# Side-chain replacements in a minibinder against Arp1

The target was the scytalone dehydratase-like protein Arp1.

Target sequence: MNQSLTPSAGTDSKTGSSKAISFQDYLDLSTLDWARLRAILAPALYVDYTKIGKEKWDAMSADDFMAMVSNDDFLGDPCVKTQHLIGATYWERVSESKVIGHHQLRAAHQVYTSPDLKTVKLRGHSHATNEHYYVKSSGVWKFAGLKPEVRWNEYKFEEVFKGSYTQSEKHS

Starting binder sequence: SEYNIIVITSLEVFEDDDGDYYLELTATFYNKDDLDDYFTAELSFDDYDPDLHELDLFDAMAAYLDSGGDKEVAARVLRLRRR

Folding the sequences together gives this model.
Amino acid sequence: MNQSLTPSAGTDSKTGSSKAISFQDYLDLSTLDWARLRAILAPALYVDYTKIGKEKWDAMSADDFMAMVSNDDFLGDPCVKTQHLIGATYWERVSESKVIGHHQLRAAHQVYTSPDLKTVKLRGHSHATNEHYYVKSSGVWKFAGLKPEVRWNEYKFEEVFKGSYTQSEKHS
Amino acid sequence: SEYNIIVITSLEVFEDDDGDYYLELTATFYNKDDLDDYFTAELSFDDYDPDLHELDLFDAMAAYLDSGGDKEVAARVLRLRRR
Repeated sequence: MNQSLTPSAGTDSKTGSSKAISFQDYLDLSTLDWARLRAILAPALYVDYTKIGKEKWDAMSADDFMAMVSNDDFLGDPCVKTQHLIGATYWERVSESKVIGHHQLRAAHQVYTSPDLKTVKLRGHSHATNEHYYVKSSGVWKFAGLKPEVRWNEYKFEEVFKGSYTQSEKHS
Repeated sequence: SEYNIIVITSLEVFEDDDGDYYLELTATFYNKDDLDDYFTAELSFDDYDPDLHELDLFDAMAAYLDSGGDKEVAARVLRLRRR
């Protein structure tokens, strides 16, 4: 079932849309509020990109994860606006302190010719199902990793990011 | 519990006459090993904090389940998360 917040007919359900930091907020920080994203990360993350033809890291540090996602050749590109829409979700209880969110995801991207965000160069979107891993520590849930699986891409998705999840050698 | 899959199928936040919020929520609980083994609960919670994270709602539903369907246990979880 699509987990849209479509209520049974005749209800006023719209007042809660800003009530929590959702996982789309973590990925849609086009305003570059990376400090908010960093604050919700577990110290180490399970990052499994094998379903999209890339590597797996059993315990990527939160700082390395931030460096990856905020890179100018990825989500930190000032010419790219991104929106992640999470659809239907079901929660899988693994233990009292570990849960998996099973999400439908559409990641929309609009690329501009410059950082002034006025002239569109191209668009590219990805449709996926994602497993998002959460751990609870000291009563607080933290984002502890993900396993995306792309179902299909639209338009020029392969041209959206310059480095596309760069795994080039880190010098820091 | 054998019911280890939780789907929140509807979530509605209302403001009462005093300016306080209440939540109306529907959740379905599945047995992962037998998806035909499920039940649905329709619940209402007063004094709801609309800034709670969806995982706080999951915690309340897990507590509801573990208590054998005690809404007041779930309500206490939601109140504890209000910070």

All structures and effects on binding reported here came from computation rather than experiment.

## 1. L52I and H53G

The L52I and H53G replacements left predicted binding essentially unchanged, so the starting design remained the template. In this binder loop, Leu52 had grazed target Ala20 and His53 had packed against target Phe23. Neither new residue kept a steady contact, suggesting that these interactions contributed little.

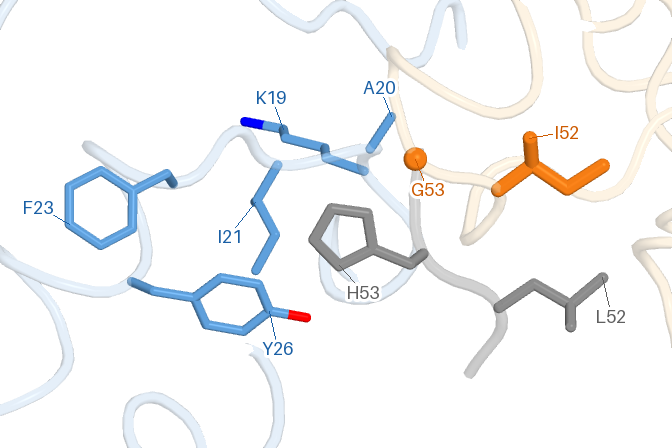
H53G and L52I near target Ala20 and Phe23, with old side chains in gray, new ones in orange and target residues in blue. Dashes in these pictures mark polar contacts in a single prediction; the text counts only contacts that most of the models share.

## 2. I5V and E54D

Predicted binding held steady with I5V and E54D, which were not retained. In the binder's first strand, the smaller Val5 kept target Tyr90 but lost Glu92. In the first helix, Asp54 still packed on target Trp91 but lacked the hydrogen bond Glu54 had made to it. New contacts may have compensated: Asp54 formed a backbone hydrogen bond with target Ile21 and met Ser22, while binder His53 reached target Tyr26.

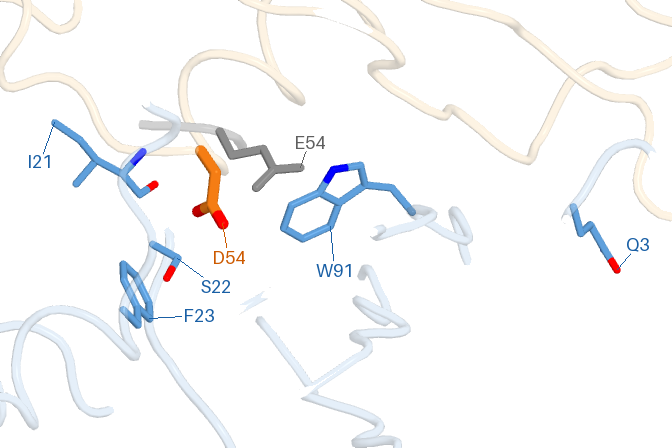
E54D with target Ile21, Ser22 and Trp91.

## 3. H53I and D59E

Combining H53I with D59E was predicted to diminish binding, and the template was kept. Ile53 lost the packing on target Phe23 and only brushed Ile21. Glu59, in the first helix, preserved the salt bridge to target Lys136 and the hydrogen bond to Trp141, but no longer packed on that ring. Since variant 1 had tolerated losing Phe23, the longer acid was the likelier cause.

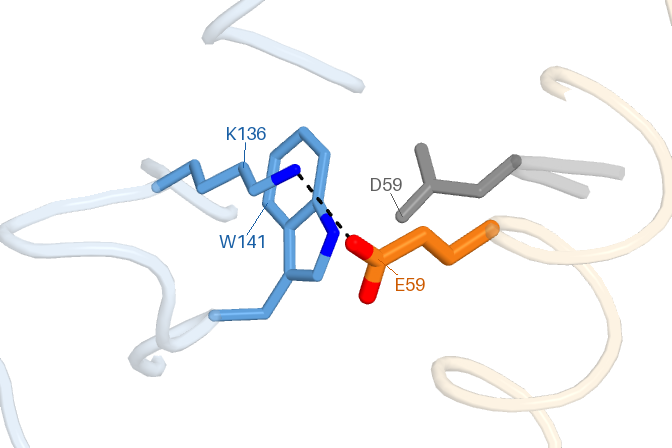
D59E with target Lys136 and Trp141.

## 4. L55Y and D66E

L55Y with D66E was predicted to diminish binding sharply and was discarded. In the template's first helix, Leu55 nestled among target Trp91, Tyr134 and Trp141, and Asp66 formed a salt bridge with target Arg93. The variant could not be placed reliably on the target. Tyrosine may have crowded the aromatic cluster, although the lengthened acid could also have contributed.

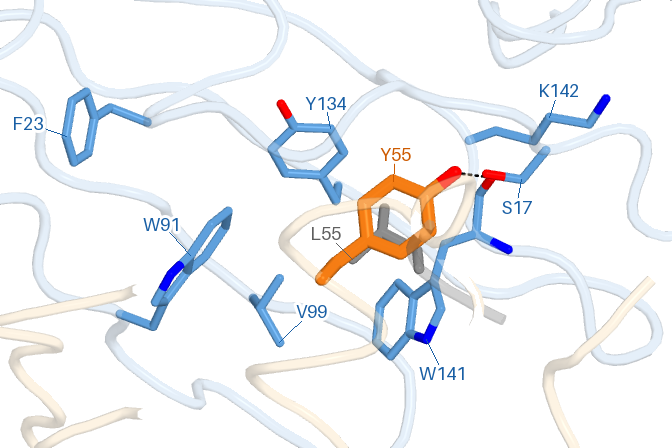
L55Y with target Trp91, Val99, Tyr134 and Trp141.

## 5. I8E and E54R

A large loss of predicted binding followed I8E and E54R, and neither was kept. No dependable binding arrangement emerged. Arginine reversed the charge of a residue that had packed against and hydrogen-bonded to target Trp91. Ile8 had made no steady target contact, but a charge there may have unsettled the binder's first strand.

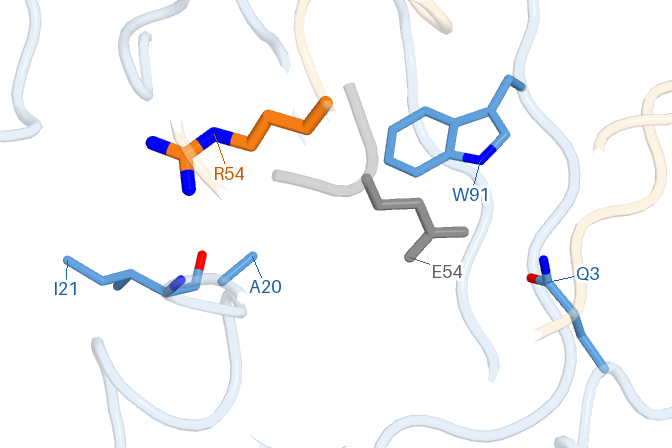
E54R near target Ile21 and Trp91, with the variant overlaid on the template's pose.

## 6. D51A and D66A

The D51A and D66A variant was predicted to diminish binding greatly and was set aside. Loop residue Asp51 had lacked a stable partner, and Ala51 only skimmed target Lys19 and Ala20. Ala66 lost the salt bridge to target Arg93, and binder Val7 came away from target Tyr90. The missing charge pair was a plausible explanation, though it was not tested alone.

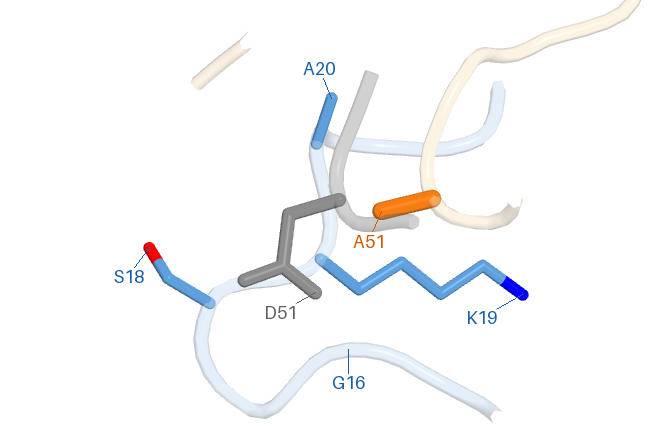
D51A near target Lys19 and Ala20.

## 7. I6P and I8M

With I6P and I8M, predicted binding fell steeply, leaving the template in place. Ile6 had paired its backbone with that of target Trp91, whereas the variant's position on the target was uncertain. Proline has no amide hydrogen and fits poorly in strands, so it probably disrupted this pairing. An effect of Met8 could not be excluded.

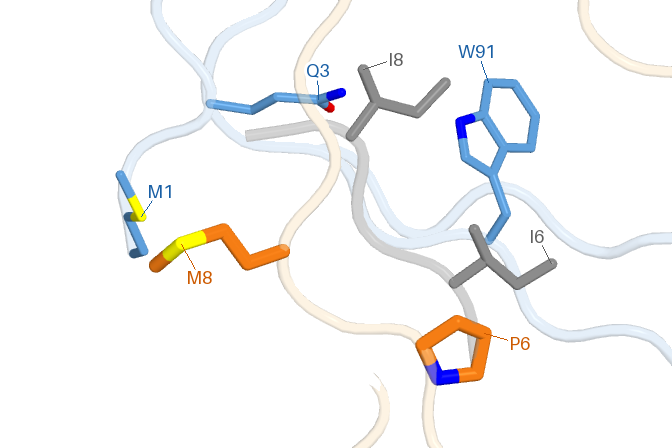
I6P and I8M near target Gln3 and Trp91, with the variant overlaid on the template's pose.

## 8. I8Y and L65Y

Introducing I8Y and L65Y was predicted to diminish binding severely, and both were dropped. Ile8 had no lasting target contact, and Leu65, in the first helix, had only grazed target Arg93. The model found no convincing complex, which these sparse contacts did not explain. All three variants replacing Ile8 had fared badly, perhaps reflecting a role in the binder's fold, but each carried a second replacement.

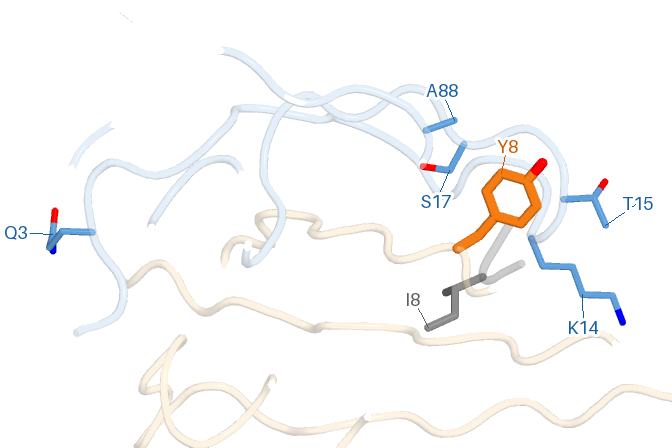
I8Y near target Gln3, Thr15 and Ala88.

## 9. L11S and K32M

L11S and K32M made no appreciable difference to predicted binding and were not adopted. Ser11, in the first strand, lost leucine's faint contact with target Lys19. In a binder loop, Met32 kept lysine's packing against target Glu92 but, being uncharged, could not form its salt bridge. Binder Tyr38 gained a contact with target Met1.

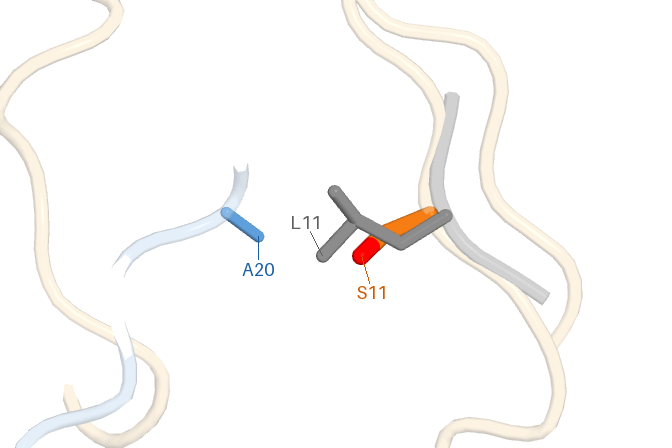
L11S near target Ala20, with the template binder overlaid on the variant's pose.

## 10. L11S and V73A

Pairing L11S with V73A was predicted to boost binding, and this variant became the template. Ser11 touched target Lys19 as lightly as leucine had, and position 73, in the second helix, had no steady target contact before or after. The binder shifted on the target, but the contacts did not account for the gain.

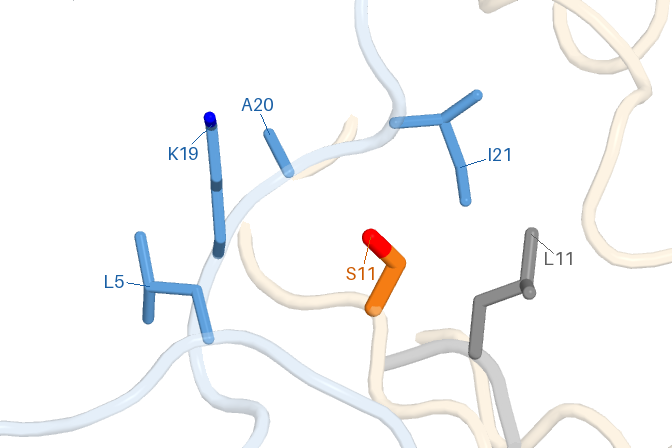
L11S with target Leu5, Lys19, Ala20 and Ile21.

## 11. S11E and V13L

On the new template, S11E and V13L had a neutral predicted effect and were not carried forward. Glu11 packed against and hydrogen-bonded to target Ser18. Further along the strand, Leu13 exchanged valine's packing on target Pro7 for glancing contacts with Ser13 and Thr15. These partners lay near the target's N terminus, where contacts varied between models and may have mattered little.

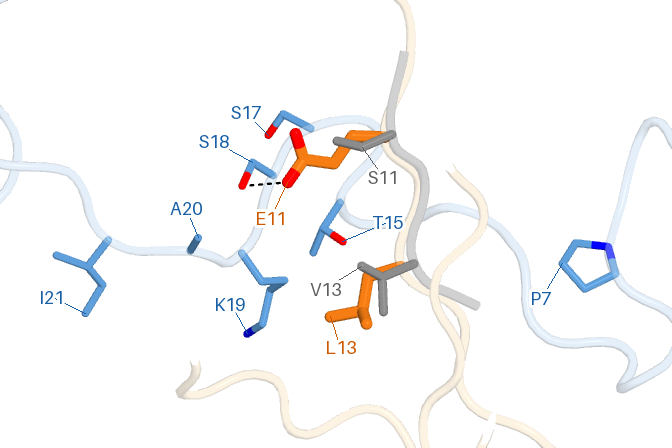
S11E and V13L with target Pro7, Thr15, Ser18 and Lys19.

## 12. E54D and L55D

E54D together with L55D was predicted to diminish binding, so the template stood. Asp54 retained only marginal contact with target Trp91 and Ser22. Asp55 lost leucine's packing on target Trp91, Tyr134 and Trp141, merely brushing the last along with Lys19 and Ile21. Because variant 2 had tolerated E54D, a short, charged side chain facing these aromatic rings was the more probable cause.

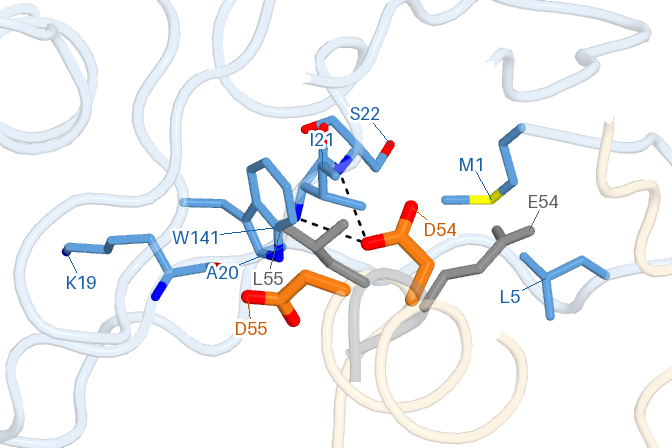
E54D and L55D near target Ile21, Ser22 and Trp141, with the template binder overlaid on the variant's pose.

## 13. H53G and F58L

The H53G and F58L replacements were predicted to boost binding, and both joined Ser11 and Ala73 in the template. Gly53 gave up light contacts with target Ile21, Ser22 and Tyr26. In the first helix, Phe58 had packed on target Trp91, Arg93, Val99 and Trp141, whereas Leu58 kept only Trp91 and Val99. The smaller hydrophobic residue may have let the helix settle more comfortably. H53G had appeared in the neutral variant 1, pointing toward F58L without isolating it.

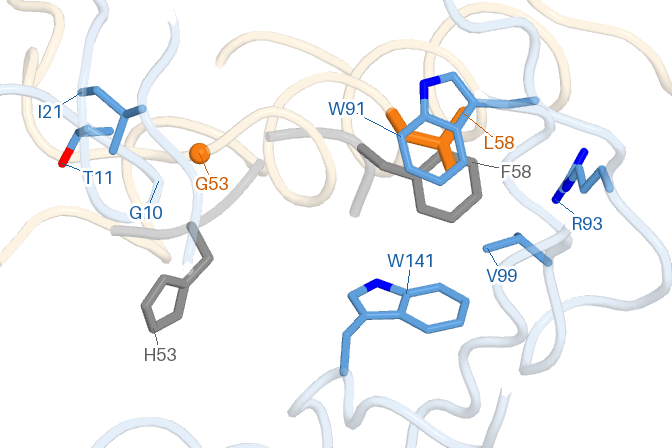
F58L and H53G with target Ile21, Trp91, Arg93, Val99 and Trp141.

## 14. E2P and D56E

Predicted binding was little affected by E2P and D56E, and the template did not change. Position 2, in the binder's opening loop, made no stable target contact as either residue. In the first helix, Glu56 reached just far enough to graze target Trp141, apparently without benefit.

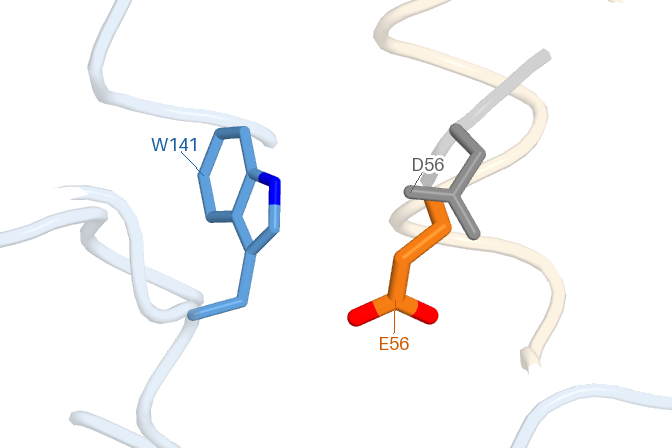
D56E beside target Trp141.

## 15. V13T and D56E

V13T with D56E gave about the same predicted binding as the template and was not kept, although the binder adopted a different pose. Thr13 lost valine's slight contacts with target Ser4 and Leu5, and Glu56 had no steady partner this time. Both positions appeared peripheral to the interface.

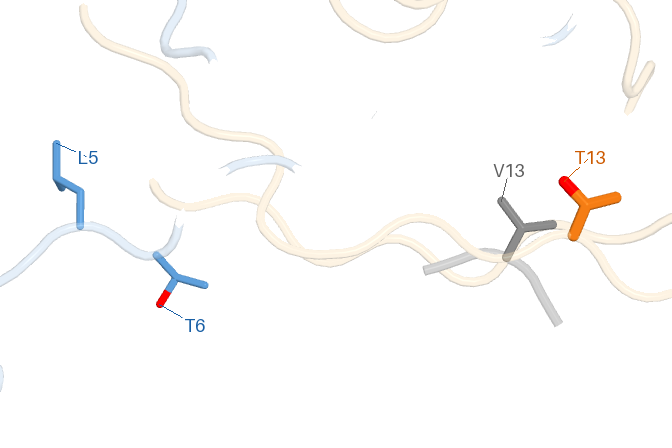
V13T near target Leu5 and Thr6.

## 16. I5V and I6L

The conservative pair I5V and I6L was predicted to diminish binding and was rejected. Val5 again kept target Tyr90 but lost Glu92, while Leu6 preserved the backbone hydrogen bond with target Trp91. Binder Lys32 lost its salt bridge to Glu92 and binder Leu58 left target Val99, though binder Val13 gained target Thr15. As variant 2 had tolerated I5V, leucine's weaker preference for strands may have been responsible, alone or in combination.

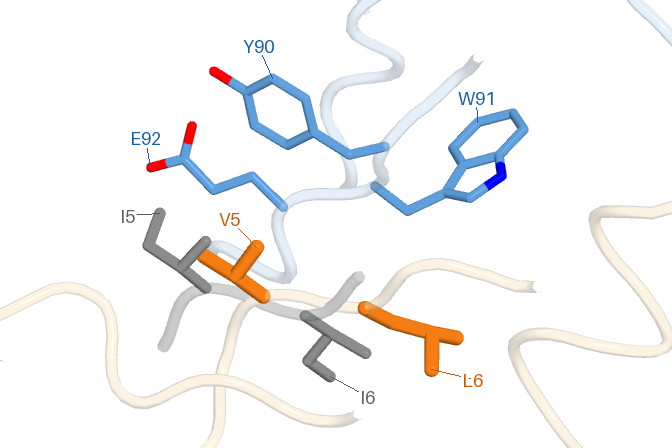
I5V and I6L with target Tyr90, Trp91 and Glu92.

## 17. N4H and E12D

Neither a gain nor a loss was predicted for N4H and E12D in the first strand, and the template was retained. His4 maintained the backbone hydrogen bond with target Arg93, consistent with an interaction that depended little on the side chain. Asp12 lost only a faint contact with target Gln3.

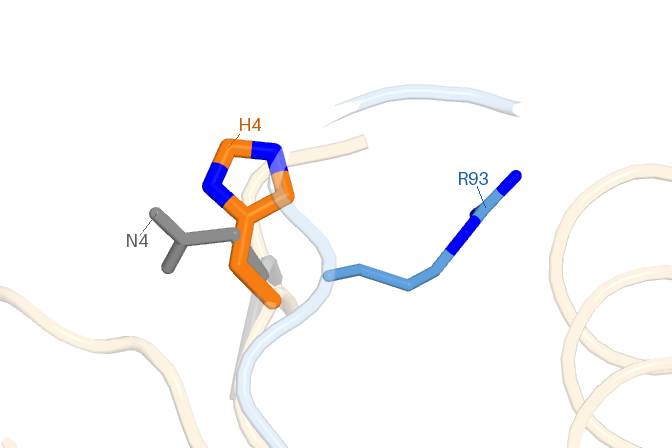
N4H beside target Arg93.

## 18. L52E and L55V

L52E combined with L55V was predicted to diminish binding and was not adopted. Loop position 52 had no steady target contact in either form. Val55 still packed on target Trp91, Tyr134 and Trp141, so the contacts alone did not explain the decline. Valine is shorter than leucine and less suited to helices, and may have filled the site less well.

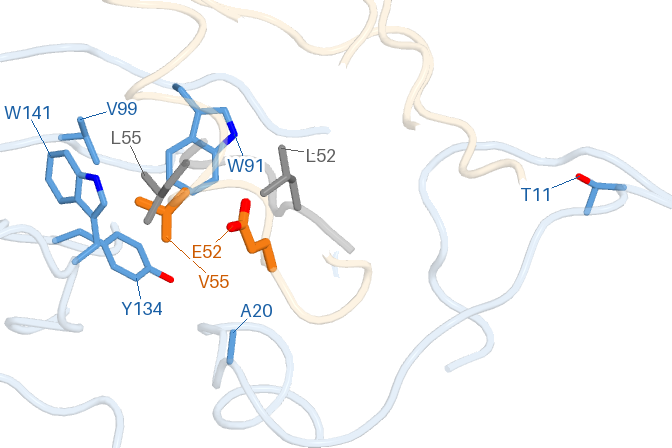
L55V and L52E with target Ala20, Trp91, Tyr134 and Trp141.

## The best design and what the predictions favored

Variant 13 was the best design, carrying L11S, H53G, F58L and V73A. It was predicted to bind far better than the starting design, with a confidently modelled interface in which Ser11 also hydrogen-bonded to target Gln3.

Final binder sequence: SEYNIIVITSSEVFEDDDGDYYLELTATFYNKDDLDDYFTAELSFDDYDPDLGELDLLDAMAAYLDSGGDKEAAARVLRLRRR

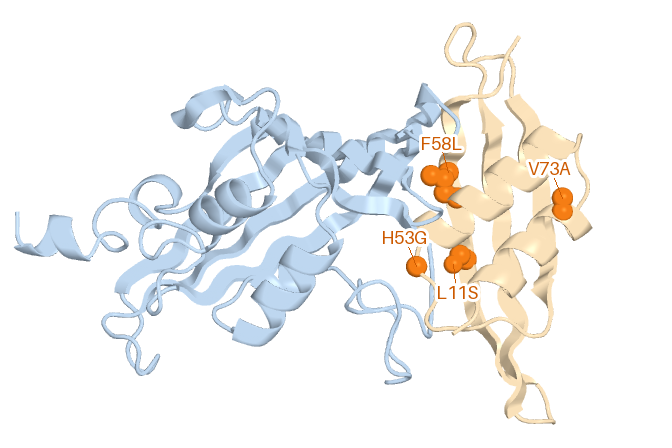
The final complex, with the target in pale blue, the binder in pale orange and side chains differing from the start as orange spheres.

The predictions favored a binder strand paired with target Tyr90 to Arg93. Binder positions 4 and 6 supplied backbone hydrogen bonds, while Ile5 and Val7 packed on Tyr90. Position 4 accepted asparagine or histidine, but isoleucine was best kept at positions 6 and 8.

The first helix covered the target's hydrophobic patch, with Leu55 against Trp91, Tyr134 and Trp141, and Leu58 against Trp91 and Val99. Medium-sized aliphatic side chains appeared to suit this surface. Acids bordered it: binder Glu54 at target Trp91, Asp59 at Lys136 and Trp141, and Asp66 at Arg93. Binder Lys32 paired with target Glu92 but seemed dispensable, as did contacts near the target's N terminus.

Because replacements came in pairs, the cautions remained inferences. The predictions disfavored variants with proline in the paired strand, arginine at position 54, tyrosine, aspartate or valine in place of Leu55, or a departure from aspartate at position 59 or 66.